Client: The target is Na(+)-translocating NADH-quinone reductase subunit F from Mesonia, possibly just one domain: MRSLTPRFDHAISQLYKAFHSNQLNPECHSQCAVGNICNNSTAWQYLTDHHGSGKLSYVGLIHQRLGRKFYGFQPIELLEIEQTFLKGCGYKTPLAHYKKKGKNTKDDLFNGLTEVISYLCKLEKIDNIMDCSQIFNYNVNHTPEKELSILEKL

My starting antibody Fv, numbered sequentially along each chain (HC and LC), is: VH: EVKLVESGGGLVQPGGSLKLSCATSGFTFSEHIMYWVRQNSEKRLEWVAFISKDGELKFYADIVKGRFTISRDNAKNTLYLQMSRLKSEDTAMYYCTREKSLEDEGGRDAYVLDDWGQGTLVTVSA VL: DIQMTQTTSSLSASLGDRVTISCRASQDIYDYLNWYQQKPDGTVKLLIFYADNLHSGVPSRFSGSGSGTDYSLTISNLEQEDIATYFCQQDFALFYTFGGGTKLEIL

Computed backbone of the complex, before any changes:
């Protein structure tokens, strides 16, 4: 992978590490995409109202207004990374914190990561030509399942 | 050369008022969050107030809320602290300092109080 | 607010010594810990940021360490110019707080 900015390289490195060490957990604020980018610190969880939220907390809005960044990202950018990851995993966002949906198979997590890469490329203003299977050293199981479920509903 | 010069301290009776000023030079004042930090006779440091770059957000330590007002004039490169209803526990050396962002090799951001003035002494006594 | 505690208020050492100054936070601050030096004339300067990063122009005999709630500043090869009071400060929370300071004296 060609290095573009320190924040891009850091984000990819942390997500790769978390993905392969089974420390990428969409249902845990410190182990979700942004939690891992922020080295599993609780700083991130104070920037949103709750895990999977669609908006910054009061503290997060203040940091944003003050121009403070976390690993090179603004609070609103971190919020979009997390929302993008969760959506890519198959969660409805913002998360309903009382809903327990098991969208955390390795395939689900990888799909979330591919969506995050796309967003990061957008932030860096580059075309997304990334081979995510190669970046994360992973291949999704290839099974066409959705046709049958559509027919069942008719 | 970065320079921060506080003034306006002095001796005042309890219940009195003072206005502190911090004249700055050697940096782009409007690009920095600014702080007042005080040091008491026991040498303890505590933040008093800070203000956003554009002056729109102002924050105060609980013990000074409602009594102190921070402000800035970006055209004059000057930070202010209006102090009212002063108490003996407000006796301290008052420092003006600027916040600066620093980045380590891993892209981690730290926010530090990098430049400090010499301070101006406020004494509140009967 | 996050309390920062430096239990040792005063410390004496000889030239050439290695000294360690401790700082404890009331909660995990995830390495968002800075160290400042205040000389006897009142001049304050930054030494260490983000727990273990040496600020530009600071002698390499200064080093920082720690994690979680427990942090340390180490001065190796103590020199006369190191006579000062040392403060820790956290920038994890929106509202920064300082330790009570540790005054270093040379015997």
């Amino acid at each position: 992978m060609r290095s573009l900015t320190p924040r891009f390289d850091h984000a990819i490195s942390q997500l790769y590490k978390a993905f392969h060490s089974n420390q990428l957990n969409p249902e845990c604020h410190s182990q979700c995409a942004v939690g891992n980018i922020c080295n599993n610190s609780t700083a991130w969880q104070y920037l949103t109202d709750h895990h999977g939220s669609g908006k910054l907390s009061y503290v997060g809005l203040i940091h944003q207004r003050l121009g403070r960044k976390f690993y090179g990202f603004q609070p609103i950018e971190l919020l979009e990374i997390e929302q993008t990851f969760l959506k890519g995993c198959g969660y409805k966002t913002p998360l309903a914190h009382y809903k327990k949906k098991g969208k955390n198979t390795k395939d689900d997590l990888f799909n979330g990561l591919t969506e995050v890469i796309s967003y990061l490329c957008k932030l860096e203003k580059i075309d997304n030509i990334m081979d995510c299977s190669q970046i994360f050293n992973y291949n999704v199981n290839h099974t066409p399942e959705k046709e049958l479920s559509i027919l069942e509903k008719l | 050369e970065v320079k921060l010069v506080e003034s306006g301290g002095g001796l005042v009776q309890p219940g009195g008022s003072l206005k502190l000023s911090c004249a700055t030079s050697g940096f782009t004042f409007s690009e920095h969050i600014m702080y007042w930090v005080r040091q008491n006779s026991e040498k303890r440091l505590e933040w008093v107030a800070f203000i956003s770059k554009d002056g729109e957000l102002k924050f105060y330590a609980d013990i000074v809320k409602g009594r102190f007002t921070i402000s800035r004039d970006n055209a004059k490169n000057t930070l202010y602290l209006q102090m009212s209803r002063l108490k003996s526990e407000d006796t301290a050396m008052y420092y003006c300092t600027r916040e600066k962002s620093l980045e380590d090799e891993g892209g981690r951001d730290a926010y530090v109080l990098d430049d400090w003035g010499q301070g101006t002494l406020v004494t509140v006594s009967a | 607010d996050i309390q920062m505690t430096q239990t040792t208020s005063s410390l004496s050492a000889s030239l050439g010594d290695r000294v360690t100054i401790s700082c404890r936070a009331s909660q995990d601050i995830y390495d968002y810990l800075n160290w400042y030096q205040q000389k006897p004339d009142g001049t304050v300067k930054l030494l260490i940021f983000y727990a273990d990063n040496l600020h530009s122009g600071v002698p390499s005999r200064f080093s920082g360490s720690g994690s979680g709630t427990d942090y340390s500043l180490t001065i190796s090869n103590l020199e006369q110019e190191d006579i000062a009071t040392y403060f820790c400060q956290q920038d994890f929370a929106l509202f920064y707080t300082f330790g009570g300071g540790t005054k270093l004296e040379i015997l």

Consultant: Nothing here has been made or tested; all structures and binding effects are predictions.

Client: Summarise the binding consequence of HC G to A at position 107, HC D to N at position 109 and LC L to E at position 94.

Consultant: Greatly reduced predicted binding, with no reliable pose. In the parent sequence, HC G107 skims the target's Y71 and G72, whose backbone HC D109 hydrogen-bonds. LC L94 lies against the target's greasy I62, plausibly a poor neighbour for glutamate.

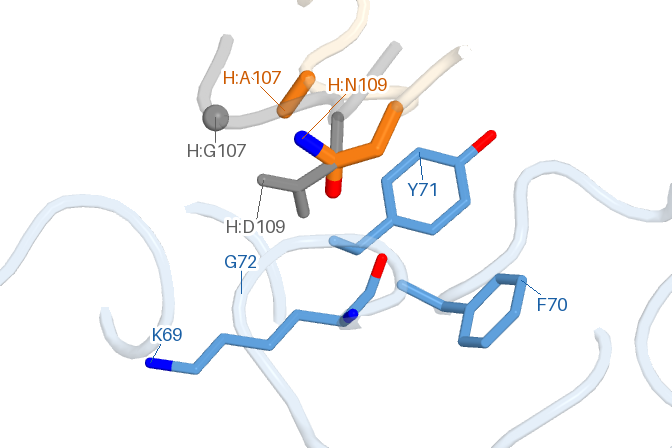
HC D to N at position 109 and G to A at position 107 beside target K69 to G72, with old side chains gray, new ones orange and target residues blue. Dashes in these pictures mark polar contacts in a single prediction; the description keeps to bonds found in a majority of the models.

Client: With HC Y to W at position 111 and LC L to Y at position 94, how does binding compare?

Consultant: It is modelled as weaker, without a dependable pose. HC Y111 normally rests on the target's R68 and hydrogen-bonds the K69 backbone. Tryptophan lacks its hydroxyl, and both replacements are bulkier, so crowding is possible.

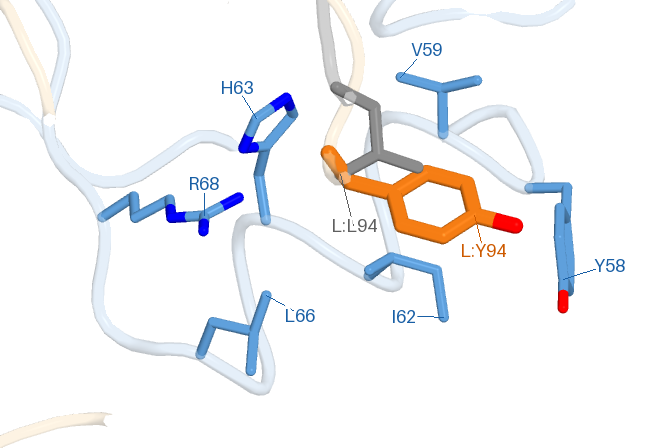
LC L to Y at position 94 near target I62, H63 and L66.

Client: Would I regret ordering HC D to E at position 109 with LC Y to R at position 30?

Consultant: Probably; predicted binding gets much worse, and the placement is uncertain. Glutamate's extra carbon may misalign HC D109's backbone bonds, while arginine removes the LC ring covering the target's S41 and T42.

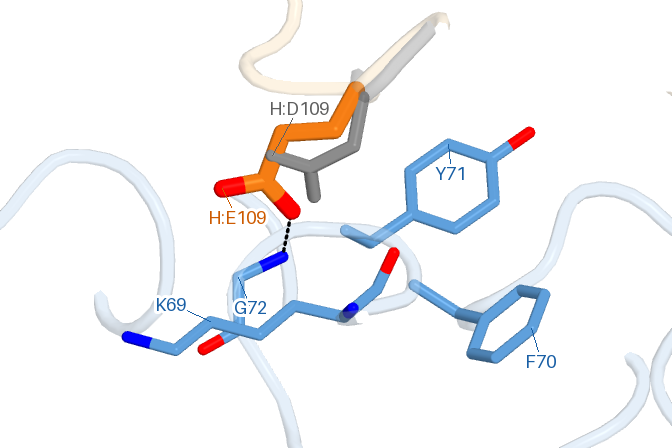
HC D to E at position 109 beside target K69 to G72.

Client: True or false: HC S to N at position 52 plus HC F to D at position 59 would cost binding.

Consultant: True, much is predicted to be lost, and no convincing pose emerges. HC S52 only grazes the target's L66, but HC F59 leans on I62, a hydrophobic contact that aspartate is unlikely to replace.

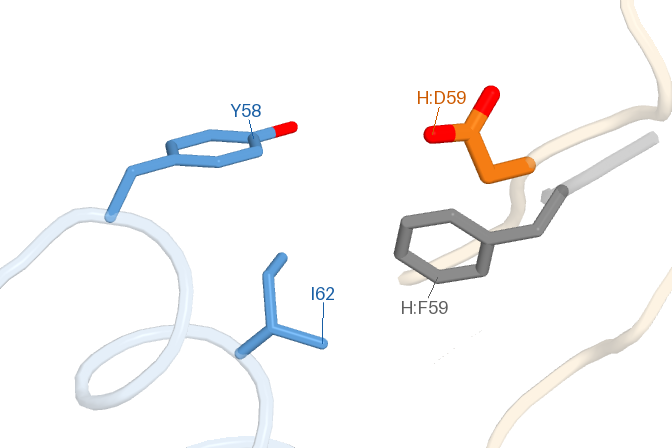
HC F to D at position 59 near target Y58 and I62.

Client: Assume LC F to L at position 92 and LC Y to H at position 96. Is binding predicted to drop?

Consultant: Yes, steeply, leaving no trustworthy pose. LC F92 spans the target's T42, A43 and Y46, and LC Y96 hydrogen-bonds R68. The smaller replacements may fall short of those partners.

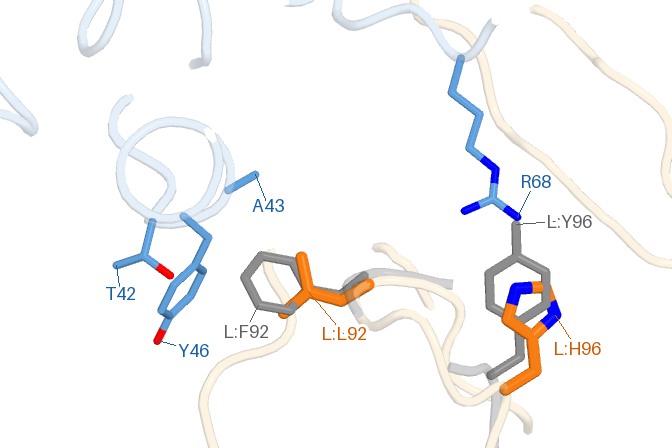
LC F to L at position 92 and Y to H at position 96, overlaid on the parent pose near target T42, A43, Y46 and R68.

Client: Stronger or weaker: HC I to R at position 33, LC Y to N at position 50 and LC F to L at position 92?

Consultant: Far weaker by prediction, with the pose unresolved. Besides removing the LC F92 ring, this variant swaps HC I33's hydrophobic contact with the target's L66 for a charge and replaces LC Y50, which hydrogen-bonds Y71. Their effects can't be separated.

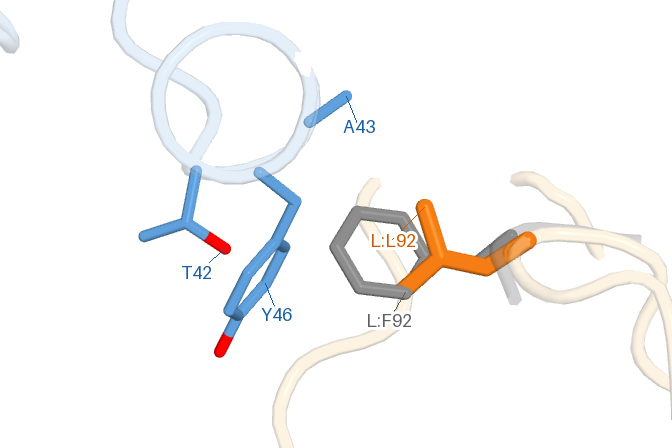
LC F to L at position 92, overlaid on the parent pose near target T42, A43 and Y46.

Client: What is the consequence of LC Y to R at position 30 with LC F to Y at position 92?

Consultant: Sharply reduced computed binding and no credible pose. Both original rings touch the target's T42, so that patch may be disturbed from two sides, although position 92 gains only a hydroxyl.

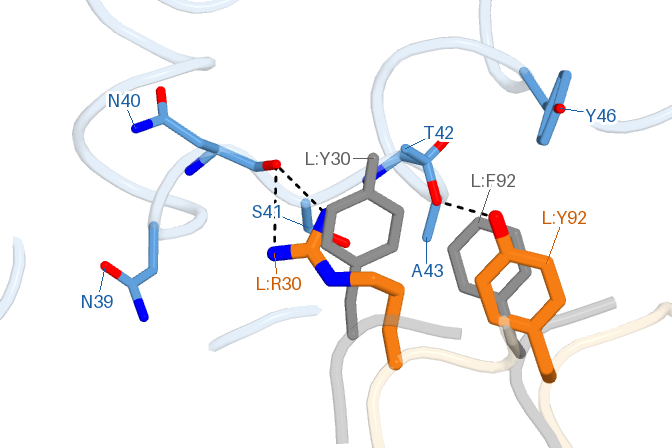
LC Y to R at position 30 and F to Y at position 92 near target S41, T42, A43 and Y46.

Client: Describe binding with HC K to Y at position 53, HC E to R at position 99 and HC G to Y at position 106.

Consultant: It is predicted to be far tighter, making this the new parent sequence. Where the lysine hardly reached the target's L66, HC Y53 packs against it and hydrogen-bonds its backbone. HC R99 bonds that backbone too, replacing the glutamate's salt bridge to R68. HC Y106, like the glycine, only brushes the target.

The LC D91 backbone gains a bond to R68, while HC Y35 loses one and HC D109 lets go of K69 and Y71. The firmer hold on L66 may outweigh these losses, but no edit is isolated.

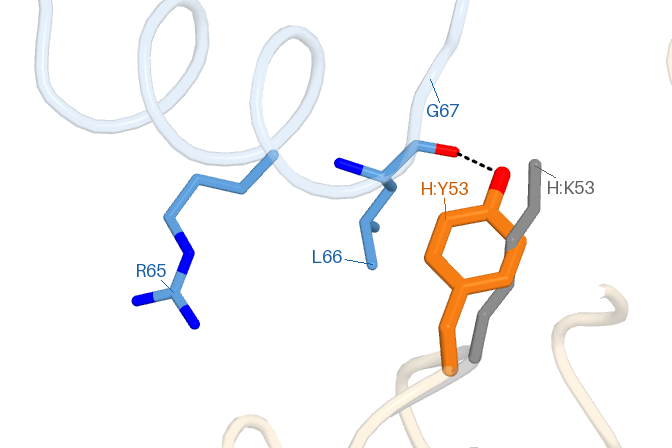
HC K to Y at position 53 beside target R65, L66 and G67.

Client: Would I regret HC R to V at position 108, HC Y to Q at position 111 and LC F to H at position 92?

Consultant: Probably; modelled binding gets far worse. HC V108 still touches the target's Y71 and HC Q111 still touches R68, but the bond to the K69 backbone disappears. LC H92 trades Y46 packing for a hydrogen bond to T42, and LC D91 gains a salt bridge to R68. These polar gains apparently don't compensate.

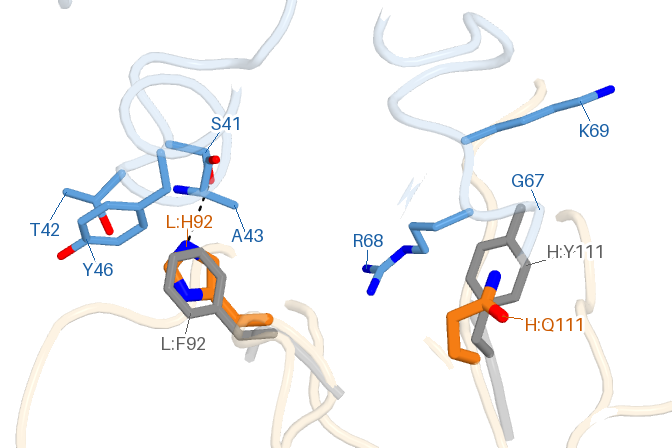
LC F to H at position 92 and HC Y to Q at position 111 near target T42, A43, R68 and K69.

Client: True or false: HC G to E at position 107 with HC R to P at position 108 would cost binding.

Consultant: True, the predicted loss is large. HC G107 makes a backbone-to-backbone bond with the target's G72, whereas glutamate finds no lasting contact. HC P108 stays against Y71, but the pose moves and LC Y50 loses its bond there. Exchanging glycine's flexibility and adding rigid proline may reshape the loop.

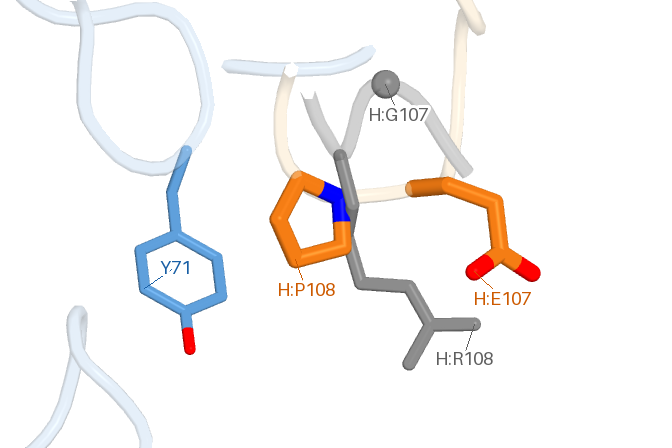
HC G to E at position 107 and R to P at position 108 near target Y71, with the parent overlaid on the new pose.

Client: Assume HC Y to F at position 53, HC D to N at position 109 and LC Y to L at position 32. Does binding drop?

Consultant: No, it's predicted to stay about level, and the parent sequence stands. HC F53 lacks the backbone bond but packs against the target's L66 and G67, suggesting the hydroxyl is dispensable. HC N109 gains a bond to the G72 backbone, LC position 32 remains peripheral, and LC Y50 loses its Y71 bond.

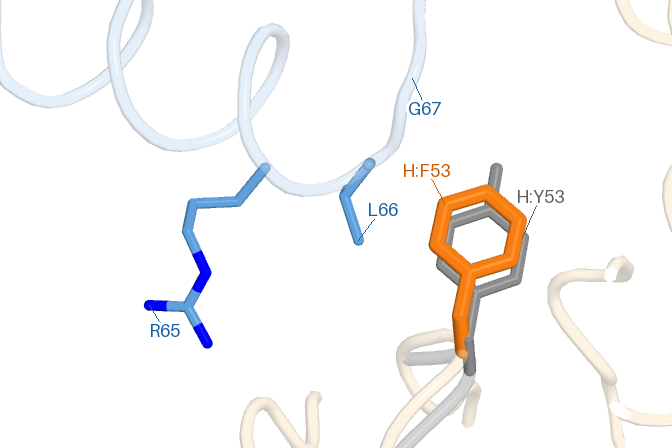
HC Y to F at position 53 beside target R65, L66 and G67.

Client: Stronger or weaker: HC D to Q at position 109 with LC Y to Q at position 30?

Consultant: Weaker, as modelled. HC Q109 settles against the target's K69, which the aspartate only skimmed. LC Q30 keeps S41 but loses T42, perhaps because it lacks the ring's breadth.

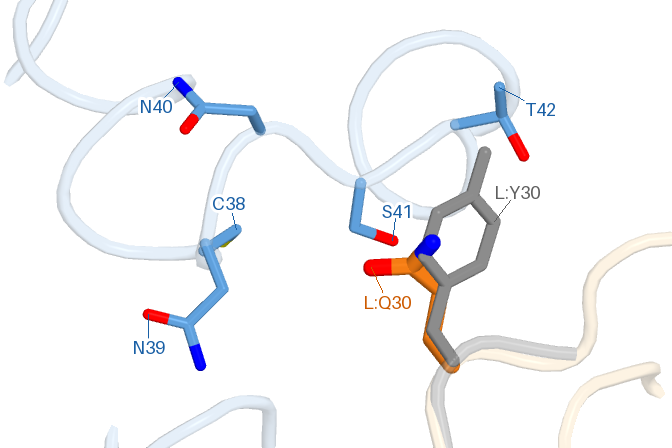
LC Y to Q at position 30 near target S41 and T42.

Client: Summarise the effect of HC F to Y at position 59 with LC Y to F at position 50.

Consultant: Reduced predicted binding. HC Y59 still meets the target's I62, though it brings a hydroxyl to a hydrophobic contact. LC F50 can't make the Y71 hydrogen bond, but a level variant lost that too, so the cause is unclear.

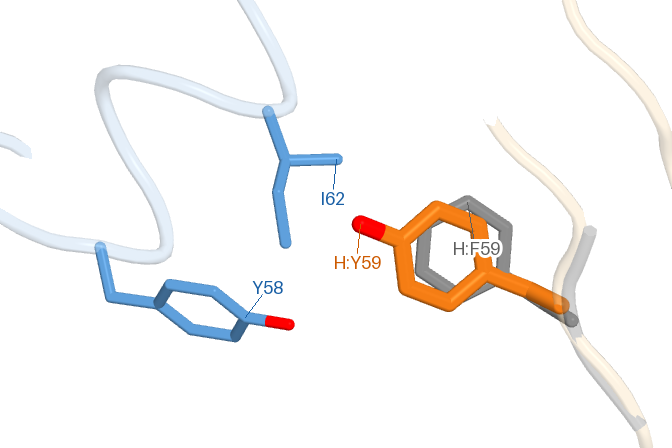
HC F to Y at position 59 near target Y58 and I62.

Client: How do LC Y to L at position 50 and LC D to T at position 91 compare with the parent?

Consultant: The variant is expected to bind more tightly and becomes the parent sequence. LC L50 gives up the bond to the target's Y71 and makes no stable contact. LC T91 keeps the R68 bond, which uses its backbone and so needs no acidic side chain. HC D109 gains a bond to the G72 backbone, which may help, though the contacts don't fully explain the gain.

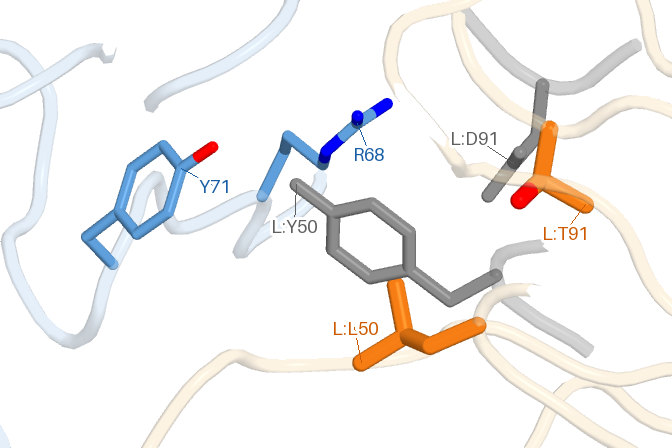
LC D to T at position 91 and Y to L at position 50 near target R68 and Y71.

Client: Would I regret HC G to M at position 107, HC Y to P at position 111 and LC F to Y at position 92?

Consultant: Probably; computed binding gets much worse. HC M107 gains packing on the target's P6, and LC Y92 reaches Y46. But the pose shifts, and hydrogen bonds vanish between HC position 111 and K69, HC D109 and G72, and LC position 92 and R68. That network seems to matter more than the added packing.

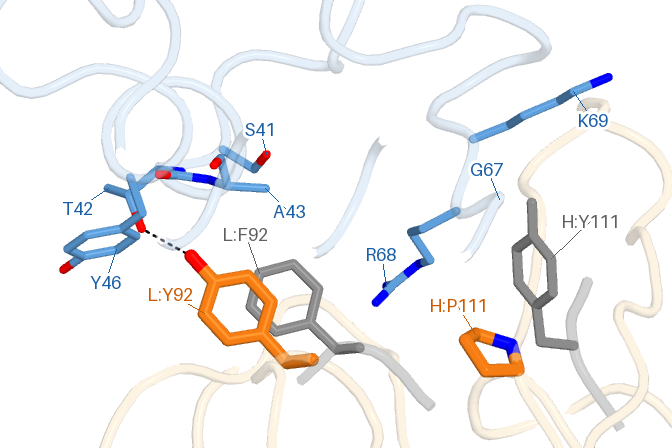
LC F to Y at position 92 and HC Y to P at position 111 near target A43, Y46, R68 and K69.

Client: True or false: HC Y to N at position 53, LC F to Y at position 92 and LC L to G at position 94 would cost binding.

Consultant: True, heavily so in the prediction, with no reliable pose. Asparagine removes the ring against the target's L66, glycine removes the side chain against I62 and H63, and tyrosine alters the ring against A43. Lost packing is a plausible cause.

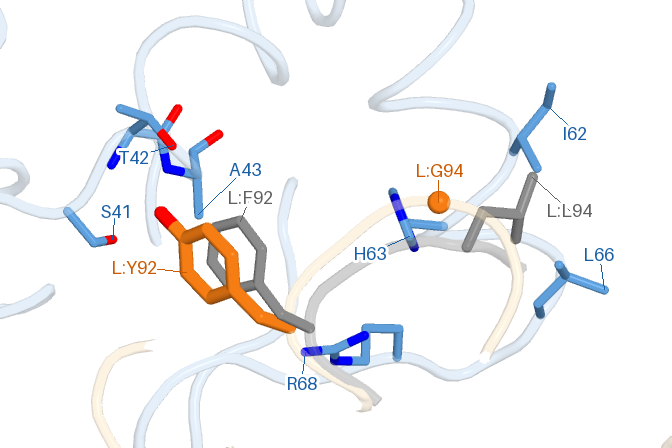
LC F to Y at position 92 and L to G at position 94, overlaid on the parent pose near target A43, I62 and H63.

Client: Assume HC R to Q at position 99 and HC G to W at position 107. Is binding predicted to drop?

Consultant: Yes, substantially, and the placement is uncertain. Glutamine may be too short for HC R99's bond to the target's L66 backbone, and tryptophan may not fit where glycine just brushes P6.

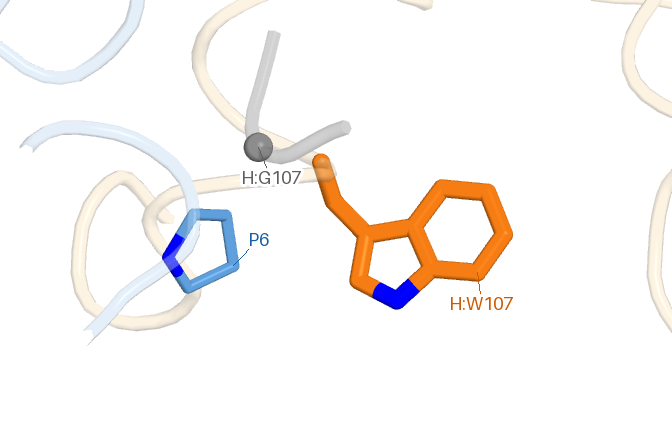
HC G to W at position 107, overlaid on the parent pose near target P6.

Client: Which design comes out best, and what does this target want?

Consultant: The best carries HC Y53, R99 and Y106 with LC L50 and T91: VH: EVKLVESGGGLVQPGGSLKLSCATSGFTFSEHIMYWVRQNSEKRLEWVAFISYDGELKFYADIVKGRFTISRDNAKNTLYLQMSRLKSEDTAMYYCTRRKSLEDEYGRDAYVLDDWGQGTLVTVSA VL: DIQMTQTTSSLSASLGDRVTISCRASQDIYDYLNWYQQKPDGTVKLLIFLADNLHSGVPSRFSGSGSGTDYSLTISNLEQEDIATYFCQQTFALFYTFGGGTKLEIL

Its predicted binding is far better than the start's, with moderate confidence in the interface.

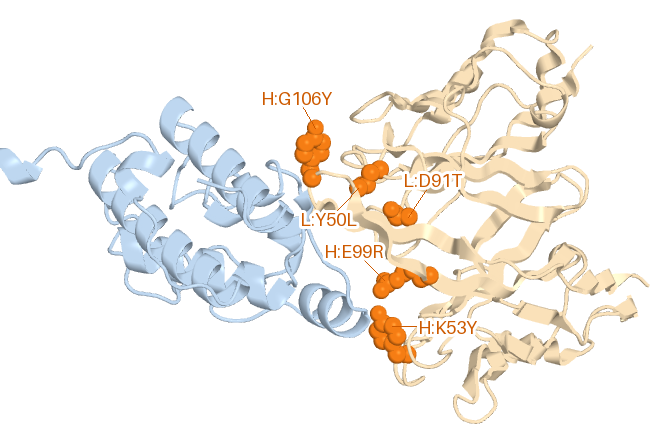
The whole final complex, with the target pale blue, the binder pale orange and the changed side chains as orange spheres.

Since edits always come in groups, single-position preferences are inferences. The predictions favor hydrophobic cover for the target's I62-to-L66 helix: HC F59 and LC L94 on I62, HC L57 on R65, and HC I33 plus an aromatic at HC position 53 on L66, with HC R99 bonding its backbone.

Along the R68-to-G72 loop, they favor HC Y111 and a short polar residue at HC position 109 for backbone hydrogen bonds, HC R108 against Y71, and the LC 91 and 92 backbones engaging R68. LC Y30 and F92 supply rings for S41 and A43.

Neither a salt bridge to R68 nor LC Y50's bond to Y71 appears essential. The predictions argue against charges at the hydrophobic contacts, proline at HC position 108 or 111, and replacing HC G107, HC Y111 or LC F92.